Side-chain replacements in a minibinder against UPF0102 protein DHV07_08680

The binder covered an exposed strand of the target, the loop leading into it, and neighboring helix and loop residues. The target was UPF0102 protein DHV07_08680 from Flavobacteriales, or possibly one domain of it. All structures and effects reported here were computed, not measured.

Target sequence: METYAQGLGRWGEERALHHIVGLGWEVLARNWRRGRLEVDLVARDGPCLVLVEVKARTEPVQAGWHRMVSKAQQERLIRAARAFLAQHPDRSLDVRFDVIAVLRNRYGHRVLHTQDAFYPLIR

Starting 64-residue minibinder: MRRRRPRVTFEFVYRRPDGTERLVEPMRIEPAESEEAQIERILDVFRYADAVAEAIDRAERAAA

In silico complex, binder last:
């Protein structure tokens, strides 16, 4: 039923969730969707709303892959942050965009967490 | 224009044959002045983690 790629993605998201819970973040949504907008994890780190892009791959990977976020994806995440905040108008939060790369290998896995992976232009 | 200074942390989880997991101590990767230098620091951490993982795996297999 589930393909290898679908299973790896779901597994990666579970590892990323475990990671941010271990950091003490408040998880606000998993697999948040609004229309065509999707965000893997939405959480709060103190005064920051954090939208998290999760990347899961089996090693080996190309250098730099673990933190790549295309301009198109950056734009989609920015739109998602606006849509999420519109549903929660009482909240005045700074917005941050993180990438969590979960890399499976023969010994287990690695979690590489890049905070502030990109900054939006003023909106 | 705004400079980006992403903070990067790294952790490695070793999975034993019985499915239990061991977190190898997490580490922070110091910010670098350029993207190229940052990538190199991350690659150095991967090389270190590979060596540690191989040593753990060898010790676990020898104990079995």

The binder's first strand paired with the target through backbone hydrogen bonds from R7, T9, E11, V13 and R15 to target Q115, H113, V111, H109 and Y107, respectively. Its helix lay against target H66, L103, Y107, R110 and L112. Each mutant was compared with the baseline, the best design up to that point. Residues belong to the binder unless marked as the target's.

Mutant 1 combined P6F, in the loop before the first strand, with E54N in the helix. P6 had grazed target T114, Q115 and D116, and E54 had hydrogen-bonded to target Y107. The pair was a large predicted loss for binding and was dropped. F6 lay against target R67, which Q38 no longer touched, and N54 only brushed target Y107. A rearranged loop or the missing hydrogen bond could have been responsible.

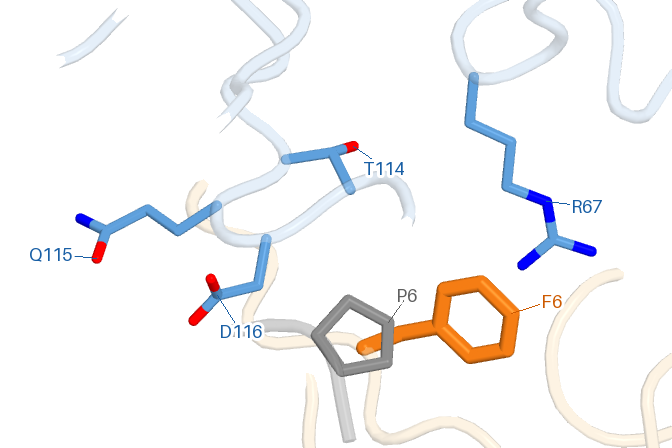
P6F with target R67, T114, Q115 and D116, showing the old side chain in gray, the new one in orange and target residues in blue. Dashes in these pictures mark polar contacts in a single prediction; only those that persist from model to model count as bonds in the text.

Mutant 2 carried F12Q in the first strand and I29Y in the second. F12 had rested on target Y107, and I29 had skimmed target L112. The pair seemed inconsequential for predicted binding and was not kept. Q12 hydrogen-bonded to target R110, while Y29 stayed peripheral. The new bond may have offset lost contacts, including that between E11 and target H19.

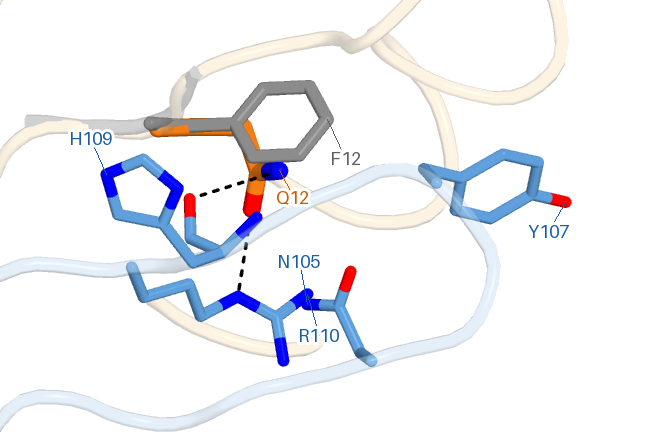
F12Q with target N105, Y107, H109 and R110.

Mutant 3 was F10V, at a first-strand position that had lain against target R110 and L112. The result was modelled as about as tight a binder as the baseline, which stayed. V10 retained the contact with target L112, suggesting that a smaller hydrophobic side chain sufficed.

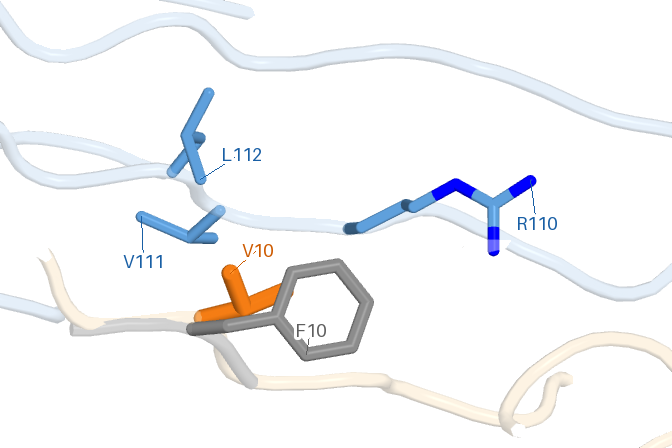
F10V with target R110, V111 and L112.

Mutant 4 joined E21Y in the second strand to F46L in the helix. E21 had scarcely reached target H109, and F46 had pressed on target L103. With both applied, contact with the target was expected to weaken, and neither was kept. Y21 met target H109 and L46 met target L103 and R110, while Q38 left target R67. These contacts did not explain the decline or single out either replacement.

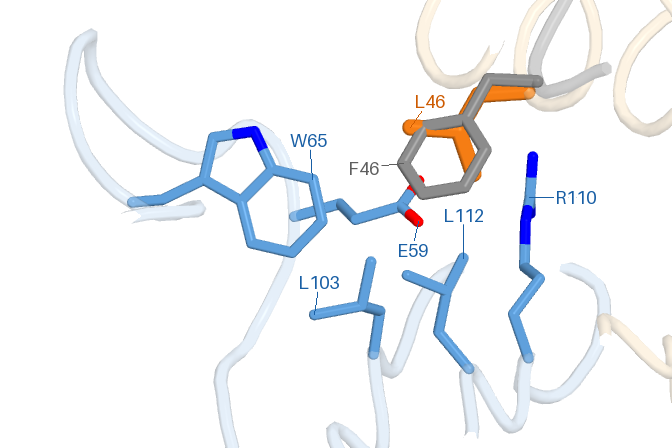
F46L with target E59, W65, L103, R110 and L112.

Mutant 5 was E11R, in the middle of the first strand. E11 had hydrogen-bonded to target H19 and both paired with and leaned on target V111. Per the model, the replacement probably impaired recognition severely, and it was rejected. The binder could not be placed reliably, so no new contacts could be read. A long, positive side chain may have fitted poorly beside target H19.

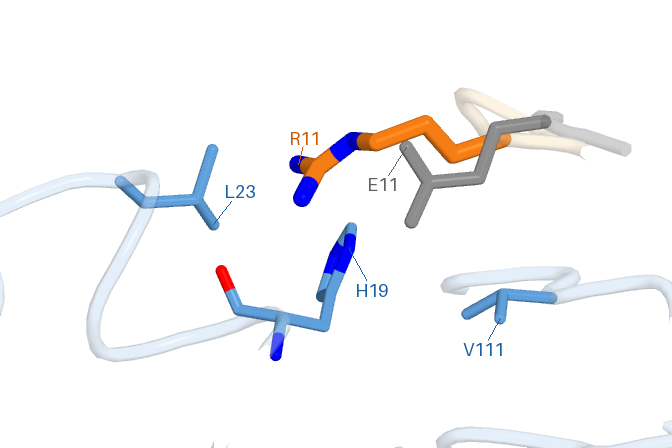
E11R laid onto the earlier design's pose, with target H19, L23 and V111.

Mutant 6 was V13Y, further along the same strand, where valine had touched target H109 and paired with its backbone. The V13Y form was predicted to grip the target more tightly and became the baseline. Y13 kept both interactions, and E21 gained a hydrogen bond to target H109 and a salt bridge to target R15. The aromatic ring probably covered the histidine better and may have helped position E21.

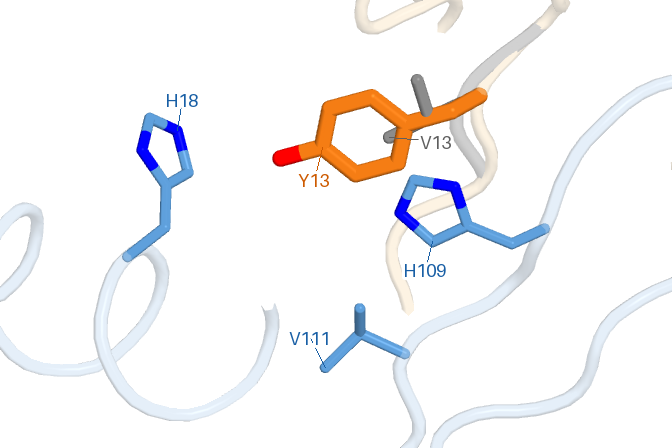
V13Y with target H18, H109 and V111.

Mutant 7 placed V8N and Y13N in the first strand, where V8 had rested on target L112 and Y13 on target H109. Together they were a large computed loss for binding and were discarded. N8 hydrogen-bonded to target T114 and N13 to target H109, but the binder shifted and E21 lost its bonds to target R15 and H109. Small polar groups apparently could not stand in for hydrophobic surface at one or both positions.

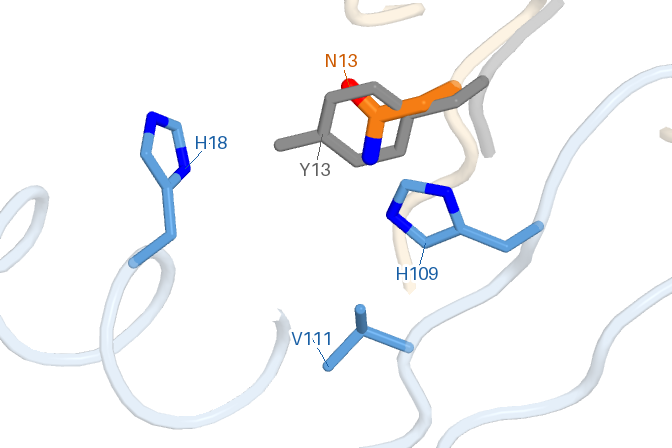
Y13N with target H18, H109 and V111.

Mutant 8 was E54D, at a helix position that only brushed target Y107 in this baseline. It appeared to matter little for modelled binding, so E54 stayed. D54 hydrogen-bonded to target Y107, while the salt bridge from E21 to target R15 disappeared. Either acid seemed acceptable beside the tyrosine.

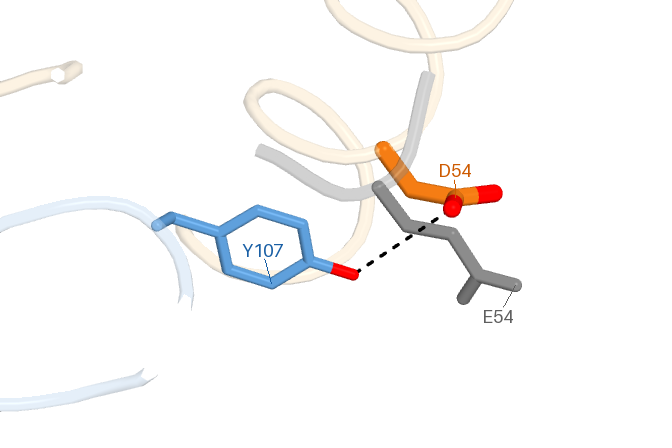
E54D with target Y107.

Mutant 9 combined P26V in the second strand with F46M in the helix. P26 had made no lasting target contact, and F46 had sat on target L103 and L112. The resulting design was a tighter predicted binder, and both replacements entered the baseline. V26 stayed off the interface, whereas M46 lay against target R110 and hydrogen-bonded to it through the binder backbone. F12 also reached target R110, V8 reached target T114, and R15 bonded to the backbone of target G108. Flexible methionine may have let the helix settle, but removing a strand proline could also have helped, and neither was tested alone.

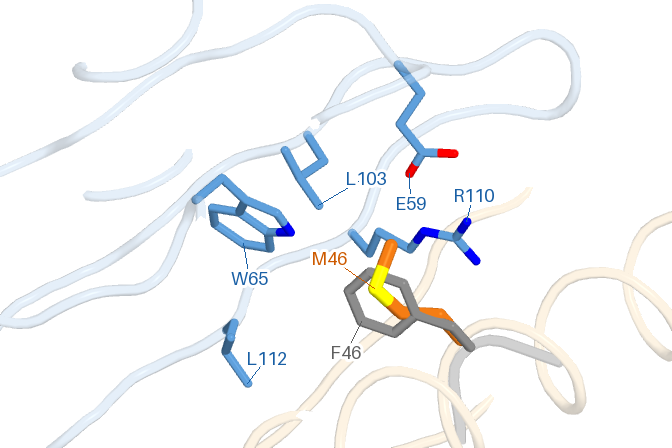
F46M with target E59, W65, L103, R110 and L112.

Mutant 10 put F10V into this baseline, where F10 still touched target R110 and L112. Binding was expected to persist essentially unchanged, and F10 was retained. V10 again held target L112, which perhaps made up for V8 losing contact with that leucine.

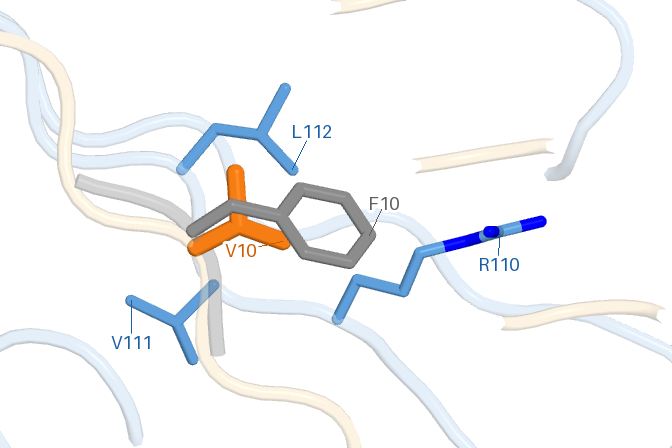
F10V with target R110, V111 and L112.

Mutant 11 was A49G, at a helix position in glancing contact with target R110. In the model it probably impaired recognition, and it was dropped. G49 remained marginal, but F12 lost target R110 and R15 lost its bond to the backbone of target N105. Glycine favors helices much less than alanine does, so the cost may have been structural.

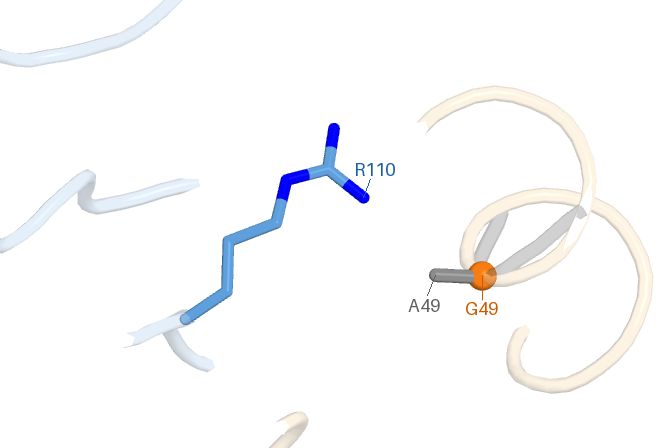
A49G with target R110.

Mutant 12 paired F12Q with the helix replacement A51R. F12 had leaned on target R110, and A51 had no regular partner on the target. This form was computed to grip about as tightly and was not adopted. Q12 hydrogen-bonded to target R110 and the backbone of target H109, plausibly substituting for the ring's packing, while R51 stayed out of the interface.

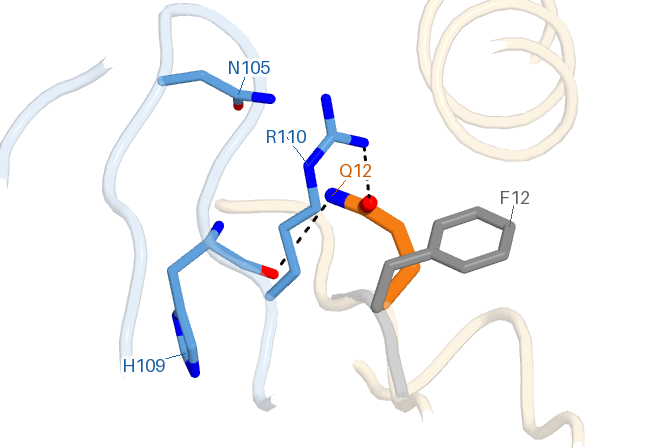
F12Q with target N105, H109 and R110.

Mutant 13 combined F10V and A49G. F10 had covered target R110 and L112, and A49 had grazed target R110. The combination was a predicted loss for binding and was set aside. V10 kept only target L112, V8 lost that leucine, and E21 lost its salt bridge. Given the single mutants, glycine was the likelier cause.

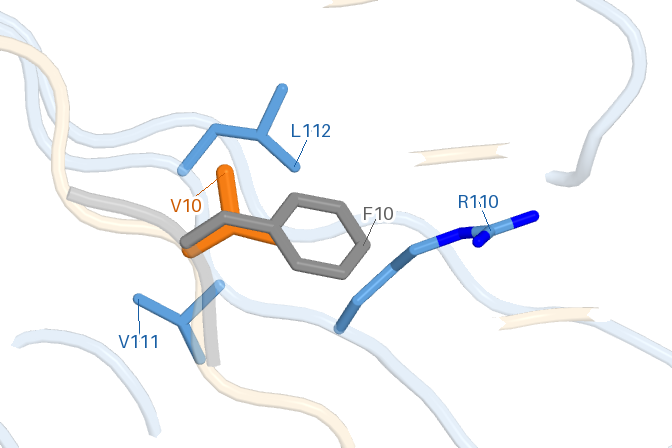
F10V with target R110, V111 and L112.

Mutant 14 was M27V, at a second-strand position without persistent target contact. It seemed inconsequential for predicted binding, and M27 stayed. V27 was equally detached, which probably explained the tolerance, although E21 traded its salt bridge for contacts with target G108 and the backbone of target H109.

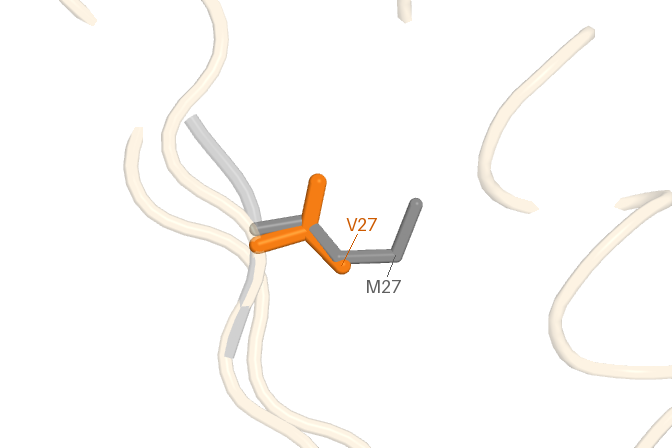
M27V, with no target residue close enough to be drawn.

Mutant 15 was F12Q alone, replacing the ring that lay on target R110. It was modelled as about as tight a binder as the baseline and was not carried forward. Q12 again bonded to target R110 and the backbone of target H109, while R15 lost its bonds to target N105 and G108. The exchange looked roughly even.

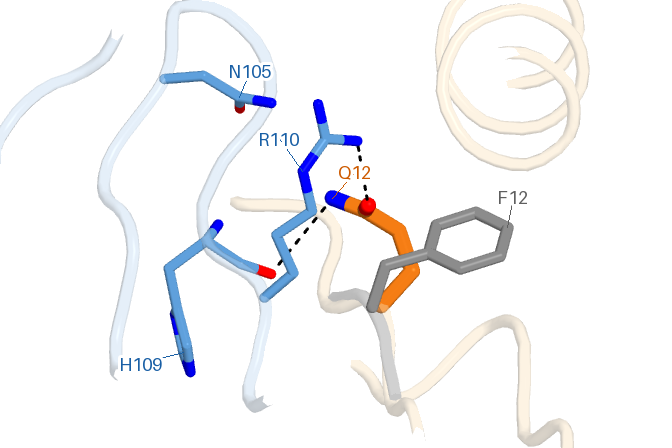
F12Q with target N105, H109 and R110.

Mutant 16 carried F12Q with E25A in the second strand. F12 had touched target R110, and E25 had no stable target contact. With both applied, binding was expected to hold steady, and the baseline stood. Q12 made the same hydrogen bonds as before and A25 found no partner, suggesting that the charge at position 25 contributed little.

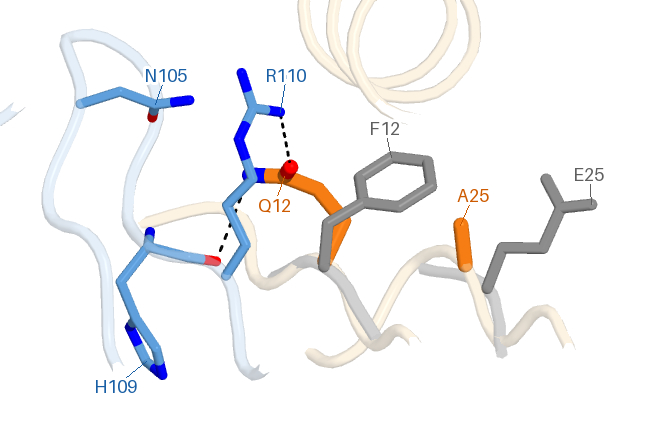
F12Q and E25A with target N105, H109 and R110.

Mutant 17 was E33P, in the loop before the helix, where glutamate had not engaged the target. Per the model, it probably left recognition intact, and it was not kept. P33 made no lasting contact either, and the loop apparently accommodated the stiffer residue.

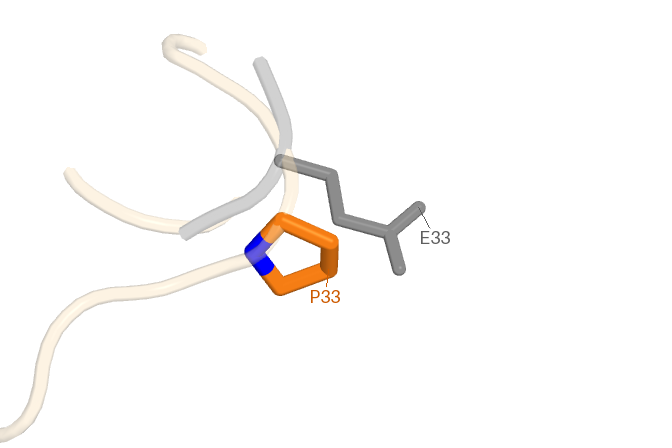
E33P, with no target residue near enough to be shown.

Mutant 18 combined E11P with I39Y in the helix. E11 had bonded to target H19 and paired with target V111, and I39 had skimmed target G64. This form was predicted to grip about as tightly, so the baseline remained. P11 nestled against target H19 and V111 and kept a backbone bond to the valine, presumably through its carbonyl, since proline lacks an amide hydrogen. Y39 met target H66, and I42 gained target W65. The acid at position 11 thus seemed dispensable, though Y39 may have masked a cost.

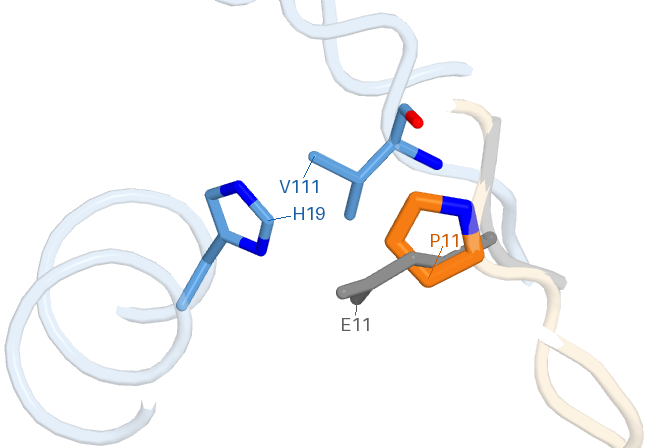
E11P with target H19 and V111.

Mutant 19 was R15H, at the end of the first strand. Binder R15 had paired with target Y107 and hydrogen-bonded to the backbones of target N105, R106 and G108. The replacement was binding-neutral in the prediction and was not adopted. H15 kept the pairing, lay against target G108 and H109, and hydrogen-bonded to the latter, which E21 no longer touched. One polar network seemed to replace another.

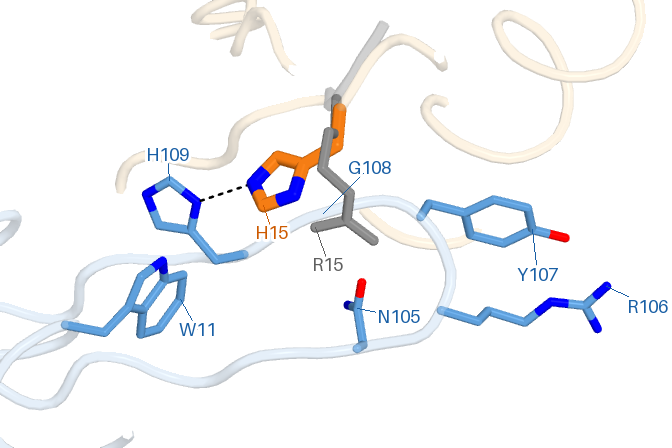
R15H with target N105, R106, Y107, G108 and H109.

The best design overall was mutant 9, carrying V13Y, P26V and F46M. Its predicted binding was far better than that of the starting design, and its interface was modelled with confidence.

Final sequence: MRRRRPRVTFEFYYRRPDGTERLVEVMRIEPAESEEAQIERILDVMRYADAVAEAIDRAERAAA

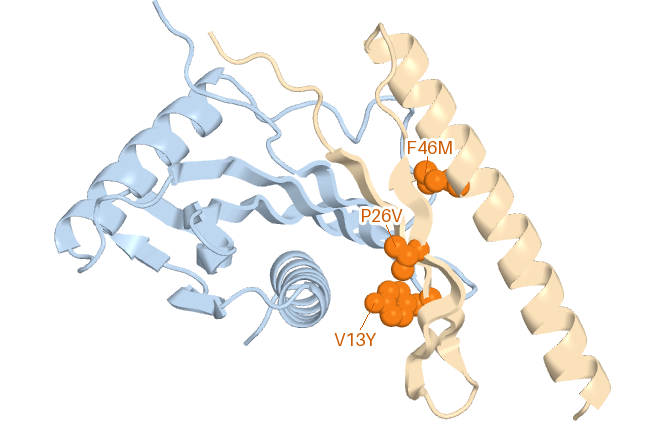
The final complex, with the target in pale blue, the binder in pale orange and the side chains from V13Y, P26V and F46M as orange spheres.

The predictions favored a binder strand whose positions 7 to 15 paired with the target backbone from Q115 to Y107. Along it they favored an aromatic residue at 13 against target H109, with E21 nearby to reach target H109 and R15. Hydrophobic residues at 8 and 10 suited target L112, although position 8 was never varied alone. Position 10 accepted phenylalanine or valine, 12 accepted phenylalanine or glutamine beside target R110, and 15 accepted arginine or histidine.

In the favored helix, I42 covered target H66 and L112, D50 formed a salt bridge with target R110, and A53, E54 and D57 lay against target Y107. Methionine at 46, beside target R110, was favored together with valine at 26. Replacements at 25, 27, 33 and 51, off the interface, made little difference. The predictions argued against arginine at 11, glycine at 49, and the pairs V8N with Y13N, P6F with E54N, and E21Y with F46L.